Researcher: The target is the transcription repressor NiaR from Synergistota.

Target sequence: MALNSVERRGSIRERLAASTAPLKGAELASLYSVSRQIIVQDIAVLRAEGAHIVATPQGYLLLTGGARANPTRTVMTRHKDPSEMEDELRIMVERGAKVINVVVEHPLYGEITGNLMLFTQEDVSRFMESMAENECEPLSKLTGGVHQHTLEIPDERTWASVIEGLREGGYLIEED

Starting binder: MTLDEAIKEFFKEMRKKEIYDQKEIKKLFLEKFKKYYEEGGFGGEKVDVDKFTIEEVQDLAQEFGAFSP

Computed backbone of the complex, before any changes:
Amino acid sequence: MALNSVERRGSIRERLAASTAPLKGAELASLYSVSRQIIVQDIAVLRAEGAHIVATPQGYLLLTGGARANPTRTVMTRHKDPSEMEDELRIMVERGAKVINVVVEHPLYGEITGNLMLFTQEDVSRFMESMAENECEPLSKLTGGVHQHTLEIPDERTWASVIEGLREGGYLIEED
Amino acid sequence: MTLDEAIKEFFKEMRKKEIYDQKEIKKLFLEKFKKYYEEGGFGGEKVDVDKFTIEEVQDLAQEFGAFSP
């Protein structure tokens, strides 16, 4: 007997809360024997009920403890190709940042934001796999590789280390 | 071709055509996939397309990498 919508949403929330990694919409659809769109609607309902759920290329992630999250900083960076993009992301994570998103300024539509939520080197590896599988043109192509990241940074020492790493890698855009 | 494969190709096409307007993307998405969603898709509960939102299309776009750096 299949779960009703309320039971299914409760189960989804519990599964996301227990998971250490994002869960793909296709995986959830298979688990509950519903269409992918039903899962997408379930997530929207859970958000309306107060769940902080973010969609990323690796799937859905439930964020807990948002009120006590570390401060965020923004950084402007540039990369020329996917291998430089991977290196840039790995530097930031290696130096202790959580990479929350990417933002590209579109001349007509304003800021376009891609959710990343990259916390570990494994997250970066899974993201790079998703990029290869999806084959979409990168957003940064619109600006010649220039983009912005929102980073979660625990302290000033970590911030300085991240900046140093990006500068040494040649990815950091600094105002003169 | 599976529904997920068709959704992936849809977003790949949107990026190739440089279509970024979220209302336009939703309109095109629904035009292409309305039958599948109204009939419950593969193995699933029927979806009320009239309640389909921009947020829901954006979630799919995020998962299929349409906003990747």

Modeller: All structures here, and all verdicts on whether binding rises, falls or holds, are computed rather than measured.

Researcher: The first step makes Arg15Glu, Leu60Asp and Glu63Trp in the binder. Arg15 grazes target Glu137, Leu60 rests against target Arg36 and Val40, and Glu63 bonds to that arginine and the target's Gly25 backbone. Should I prioritize this variant?

Modeller: No, predicted binding falls sharply, and no reliable pose emerges. Losing a salt bridge and putting charge against a valine could both contribute.

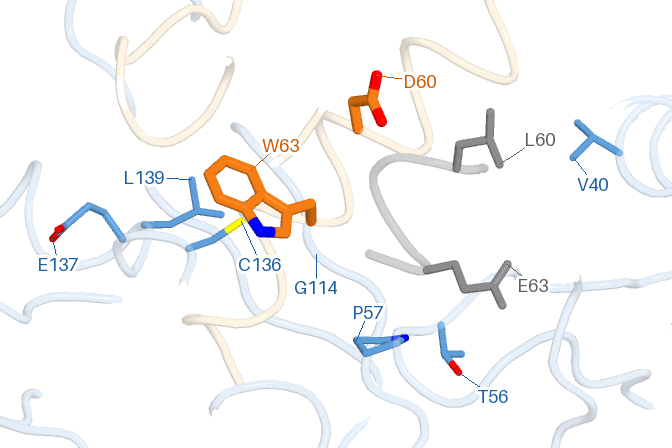
Glu63Trp and Leu60Asp are overlaid on the earlier pose near target Val40, Pro57 and Leu139, with old side chains gray, new ones orange and target residues blue. In every panel, a dashed line is a polar contact in that particular model; the discussion ignores those that don't recur across predictions.

Researcher: Next come Arg15Phe and Tyr20Asn. The binder's loop residue Tyr20 nestles against target His106, Tyr109, Ile112 and Leu142. I can only afford improvements, so does this qualify?

Modeller: It doesn't; computed binding drops steeply, leaving the placement uncertain. Small, polar asparagine probably cannot cover that largely hydrophobic patch, though Arg15Phe may share the blame.

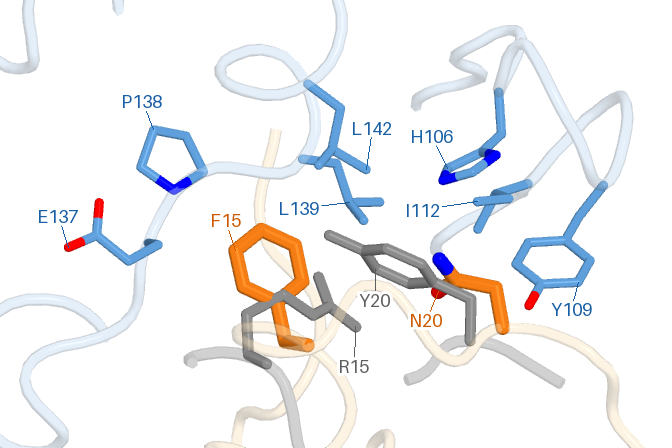
Tyr20Asn and Arg15Phe are shown with target His106, Tyr109, Ile112 and Glu137.

Researcher: Which way does affinity move with Tyr20Phe, Gly44Asp and Glu56Thr? Tyr20 covers that patch, Gly44 has no lasting contact, and Glu56, in the binder's third helix, meets target Val40, Gln41 and Ala44.

Modeller: Predicted affinity stays about level, so the starting design remains the current lead. Phe20 keeps the tyrosine's partners, suggesting that the ring matters more than the hydroxyl. Thr56 only brushes the target and Asp44 stays clear, while binder Arg15 gains hydrogen bonds to the backbone of target Glu137 and Pro138.

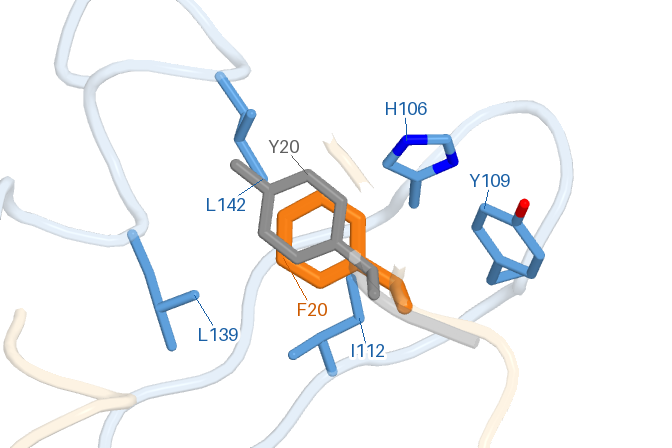
Tyr20Phe is shown with target His106, Tyr109, Ile112 and Leu142.

Researcher: How does Phe11Tyr with Leu60Asp compare with the current lead? Phe11 has no stable target contact, and Leu60 lies against target Arg36 and Val40.

Modeller: It is predicted to bind far worse, with no dependable pose. Aspartate may be costly to bury beside target Val40, but Phe11Tyr could also disturb the binder's fold.

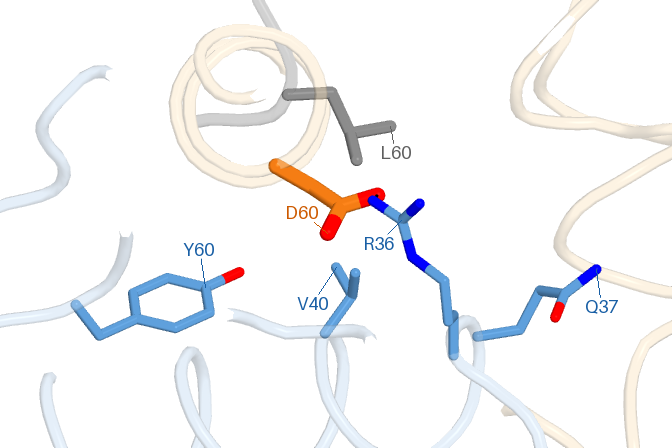
Leu60Asp is shown with target Arg36, Gln37 and Val40.

Researcher: Would Asp21Ser and Pro69Phe help or hurt? Asp21 touches target Tyr109, and the binder's terminal Pro69 sits among target Met85, Val102, Leu116 and Phe127.

Modeller: They hurt badly in the prediction, and the complex is unresolved. That hydrophobic pocket may suit a compact proline and lack room for phenylalanine.

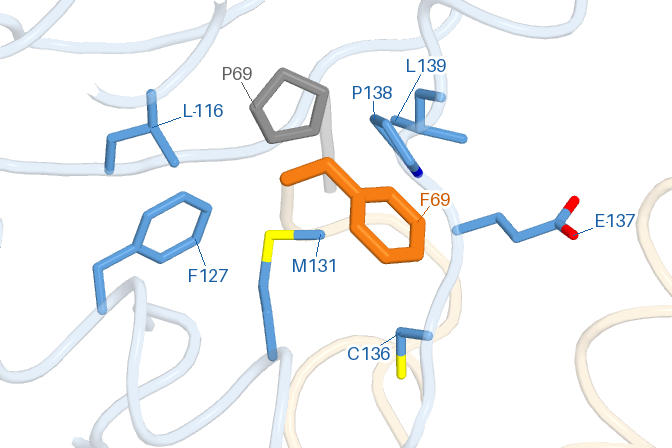
Pro69Phe is shown with target Leu116, Phe127 and Met131.

Researcher: Should I prioritize Asp48Glu with Phe52Leu? Both are in a binder loop, where Asp48 makes no regular contact and Phe52 leans on target Gln37.

Modeller: No, expected binding falls, and the pose is unreliable. Leucine may be a poor substitute for a flat ring against the glutamine.

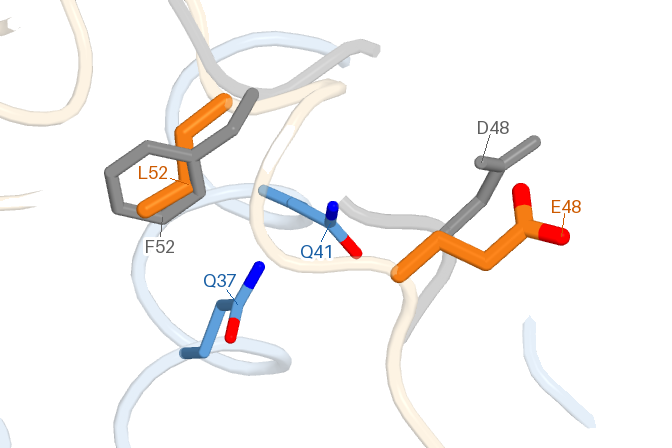
Phe52Leu and Asp48Glu are shown with target Gln37 and Gln41.

Researcher: Do Phe42Ile, Glu55Arg and Glu63Ile earn a place in my budget? Phe42 skims target Val34 and Ser35, while Glu55 and Glu63 form salt bridges with target Arg47 and Arg36, respectively.

Modeller: They don't; modelled binding goes down, without a trustworthy pose. Both arginines would lose an acidic partner, and target Arg47 would face a like charge, which plausibly explains it.

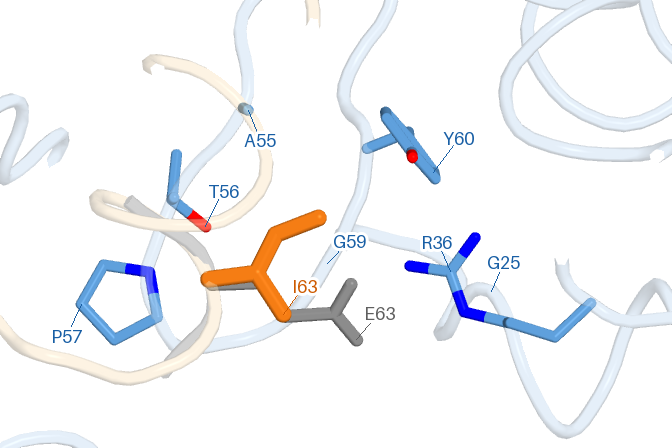
Glu63Ile is shown with target Gly25, Arg36 and Pro57.

Researcher: Where does affinity go with Asp21Pro and Gly44Pro? Asp21 lies against target Tyr109, and Gly44 has no steady partner.

Modeller: Upward, by prediction, making this the current lead. Pro21 only grazes that tyrosine, and Pro44 stays off the target. Binder Gln22 now reaches target Ile112 and the Glu111 backbone, and Pro69 gains a backbone bond to target Leu139, though some packing is lost elsewhere. The prolines may stiffen their loops, but neither can be credited alone.

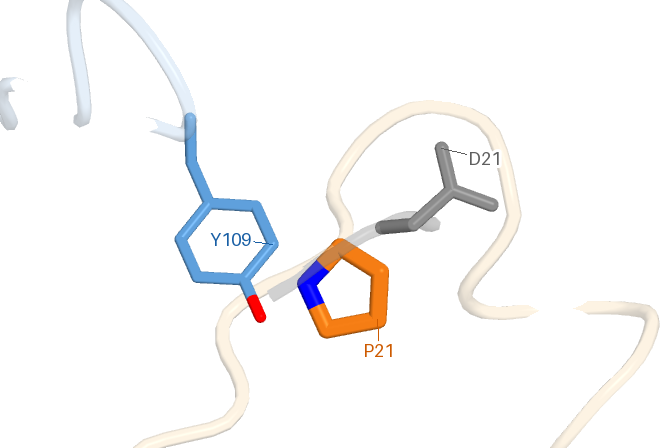
Asp21Pro is shown with target Tyr109.

Researcher: How do Phe52Gln, Gly65Leu and Ser68Val compare with that lead? Phe52 contacts target Gln37, and Gly65 brushes target Cys136. Ser68 lies against target Phe127 and Met131 and pairs its backbone with target Leu139.

Modeller: Computed binding is much weaker, with no clear placement. Bulkier residues may crowd the binder's tail, and the ring at 52 is gone again.

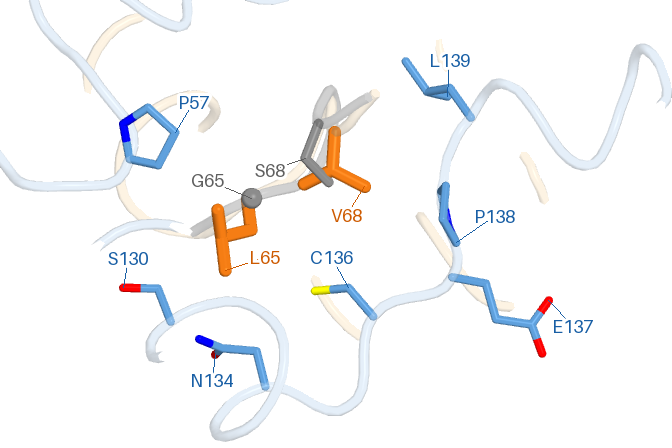
Ser68Val and Gly65Leu are shown with target Cys136, Pro138 and Leu139.

Researcher: Would Lys51Leu, Glu56Ala and Leu60Phe help? Lys51 skims target Gln37 and Gln41, Glu56 meets target Val40 and Gln41, and Leu60 shares that valine.

Modeller: They are predicted to hurt greatly, and no convincing pose appears. Shrinking one neighbour of target Val40 while enlarging another may spoil the fit.

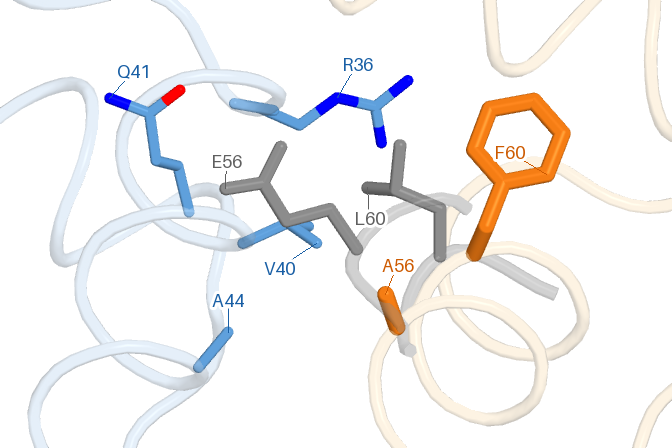
Glu56Ala and Leu60Phe are shown with target Arg36, Val40 and Gln41.

Researcher: Are Lys46Glu and Lys51Glu worth prioritizing? Both loop lysines lightly touch target Gln37, with Lys46 also near target Ser35 and Lys51 near target Gln41.

Modeller: Not as a pair; predicted binding plunges and the pose is uncertain. Such light contacts don't explain the drop.

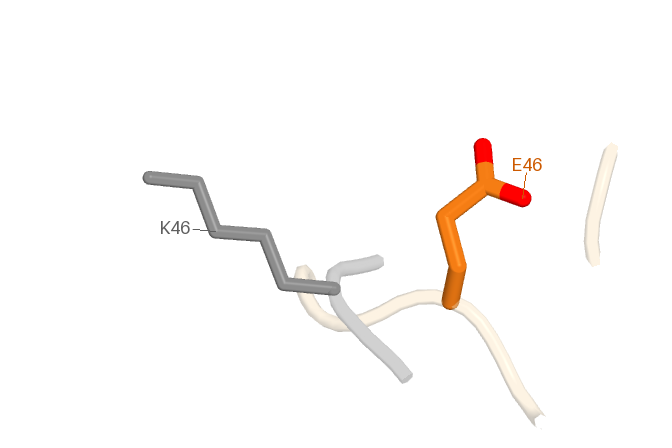
Lys46Glu is shown, with no target residue close enough to draw.

Researcher: Do Glu55Pro, Leu60Ile and Pro69Thr qualify as an improvement? Glu55 pairs with target Arg47, Leu60 touches target Val40, and Pro69 fills the pocket by target Phe127.

Modeller: No, expected binding falls a long way, with no credible pose. Proline removes a salt bridge and may distort the helix, while threonine brings a hydroxyl into a greasy pocket.

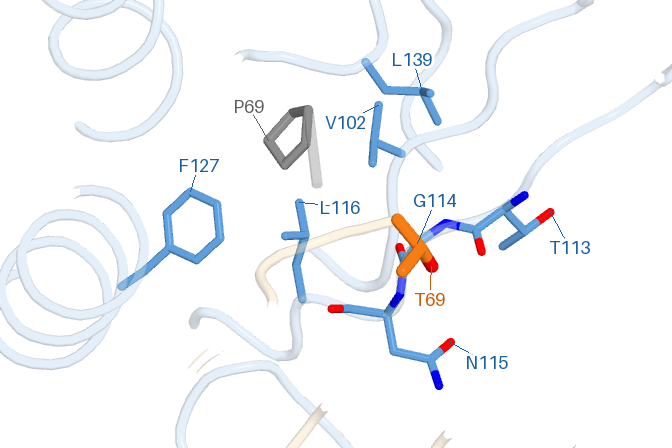
Pro69Thr is overlaid on the earlier pose with target Val102, Leu116 and Phe127.

Researcher: Which way does affinity move with Tyr37Lys, Lys46Glu and Lys51Glu? Tyr37, in the binder's second helix, has no persistent target contact in the current lead, and the lysines skim the surface around target Gln37.

Modeller: Predicted affinity rises, and all three are carried forward. The glutamates keep the same light contacts, and Lys37 makes no lasting ones. Since the pair fared badly alone, Tyr37Lys makes the difference in this setting. It might offset their negative charge within the binder, but the contacts offer no explanation.

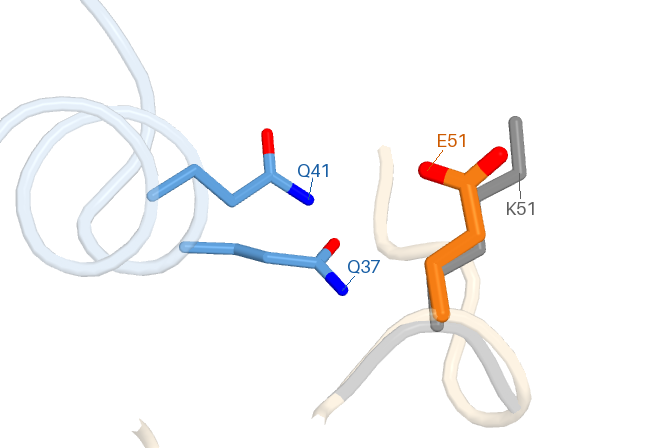
Lys51Glu is shown with target Gln37 and Gln41.

Researcher: How do Pro21Val, Glu45Met and Phe64Leu compare with the current lead? Pro21 grazes target Tyr109, Glu45 hydrogen-bonds to the target's Arg36 backbone, and Phe64 brushes target Asn134 and Cys136.

Modeller: The variant is modelled to bind far worse and has no settled pose. Methionine cannot replace that hydrogen bond, and valine may loosen its loop.

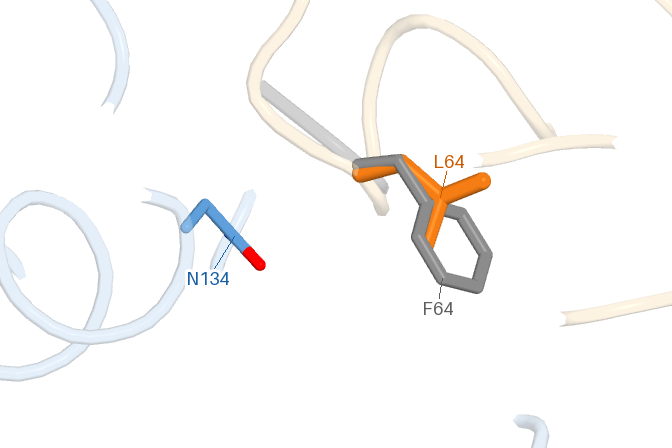
Phe64Leu is shown with target Asn134.

Researcher: Would Tyr20Trp, Asp48Gln and Leu60Asp help or hurt? Tyr20 covers target Tyr109, Ile112, Leu139 and Leu142, Asp48's backbone bonds to target Gln37, and Leu60 meets target Val40.

Modeller: They hurt severely by computation, leaving the pose in doubt. Every variant carrying Leu60Asp has fared this way, so tryptophan cannot be judged separately.

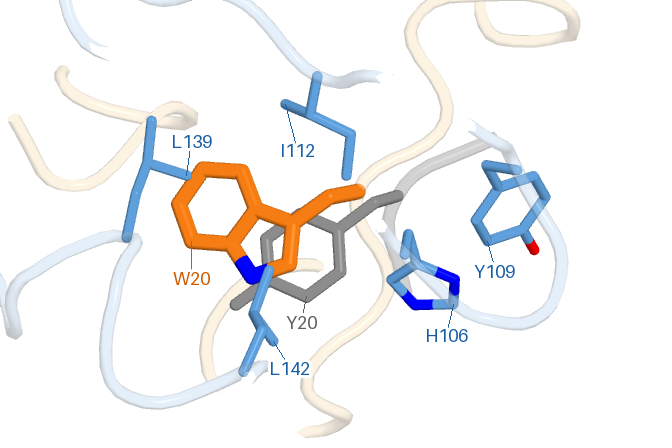
Tyr20Trp is shown with target Tyr109, Ile112, Leu139 and Leu142.

Researcher: Should I prioritize Tyr20Lys, Val49Ala and Leu60Ile? Tyr20 occupies its hydrophobic patch, Val49 grazes target Gln37, and Leu60 rests on target Val40.

Modeller: No, predicted binding falls heavily. Ile60 still reaches the valine, but Lys20 and Ala49 lose their contacts, and binder Glu45 loses its bond to target Arg36. Vacating the patch at 20 is the likeliest cause.

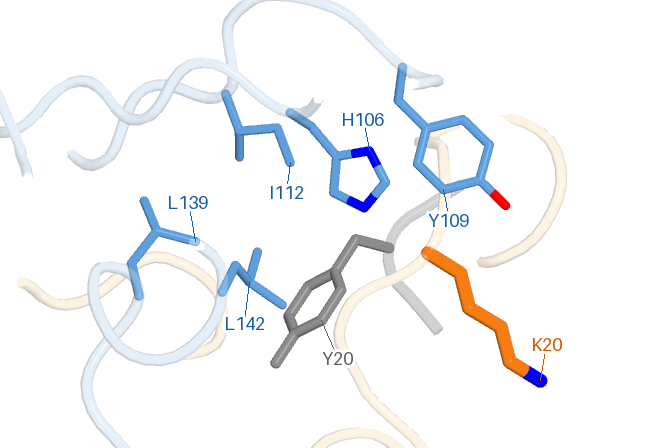
Tyr20Lys is shown with target Tyr109, Ile112, Leu139 and Leu142.

Researcher: Do Lys26His, Lys35Glu and Gln58Met merit my budget? They lie in the binder's second and third helices, and none of the old residues steadily touches the target.

Modeller: They do; computed binding goes up, and this becomes the current lead. The new residues also make no steady contact, so the effect is probably indirect. Binder Leu60 and Phe64 regain target Arg36, and Phe64's backbone bonds to target Asn134, while binder Leu3 and Arg15 give up contacts.

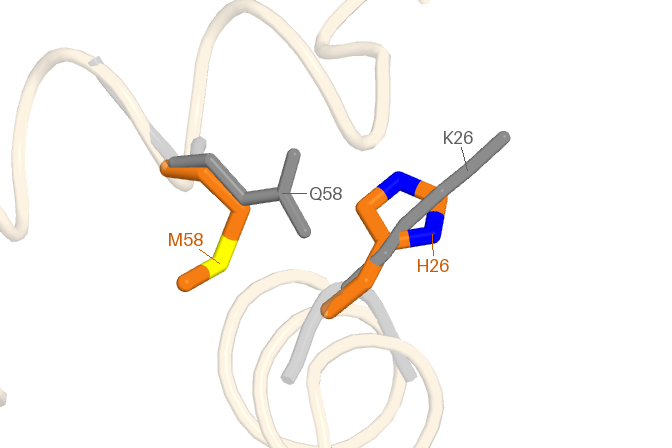
Lys26His and Gln58Met are shown, with no target residue close enough to draw.

Researcher: Which design is best overall?

Modeller: That one, with a confidently modelled interface and far better predicted binding than the start. It carries Asp21Pro, Lys26His, Lys35Glu, Tyr37Lys, Gly44Pro, Lys46Glu, Lys51Glu and Gln58Met.

Final binder: MTLDEAIKEFFKEMRKKEIYPQKEIHKLFLEKFKEYKEEGGFGPEEVDVDEFTIEEVMDLAQEFGAFSP

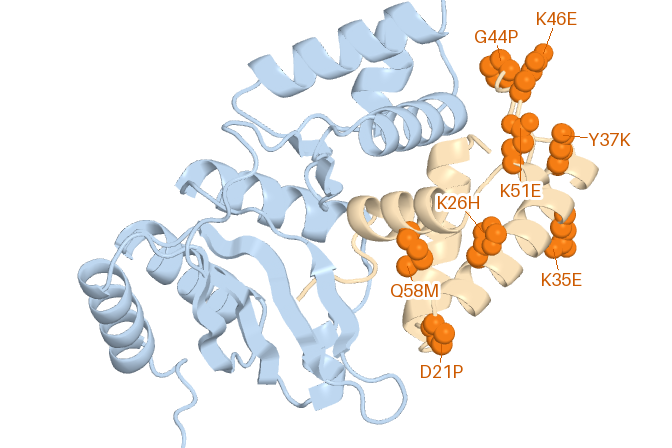
The final complex shows the target in pale blue, the binder in pale orange and the changed side chains as orange spheres.

Researcher: What does this target want from a binder?

Modeller: The predictions favor hydrophobic anchors: tyrosine or phenylalanine at binder position 20 against target Tyr109 and Ile112, leucine at 60 on target Val40, and phenylalanine at 52 on target Gln37. In the tail, they favor Phe67 and a small Ser68 beside target Leu139, with Pro69 in the pocket by target Phe127.

Acidic side chains supply the salt bridges: binder Asp4 and Glu63 to target Arg36, and binder Glu55 and Asp59 to target Arg47. Binder Lys8 and Lys12 pair with target Glu135, and binder Gln62 bonds to the backbone of target Thr113 and Asn115.

The predictions disfavor polar replacements for the anchors, bulk in the tail, removing those acids, and glutamates at 46 and 51 without Lys37. Because mutations came in groups, most individual assignments are inferences. The predicted gains come from the edges of the interface and beyond, with the anchors left intact.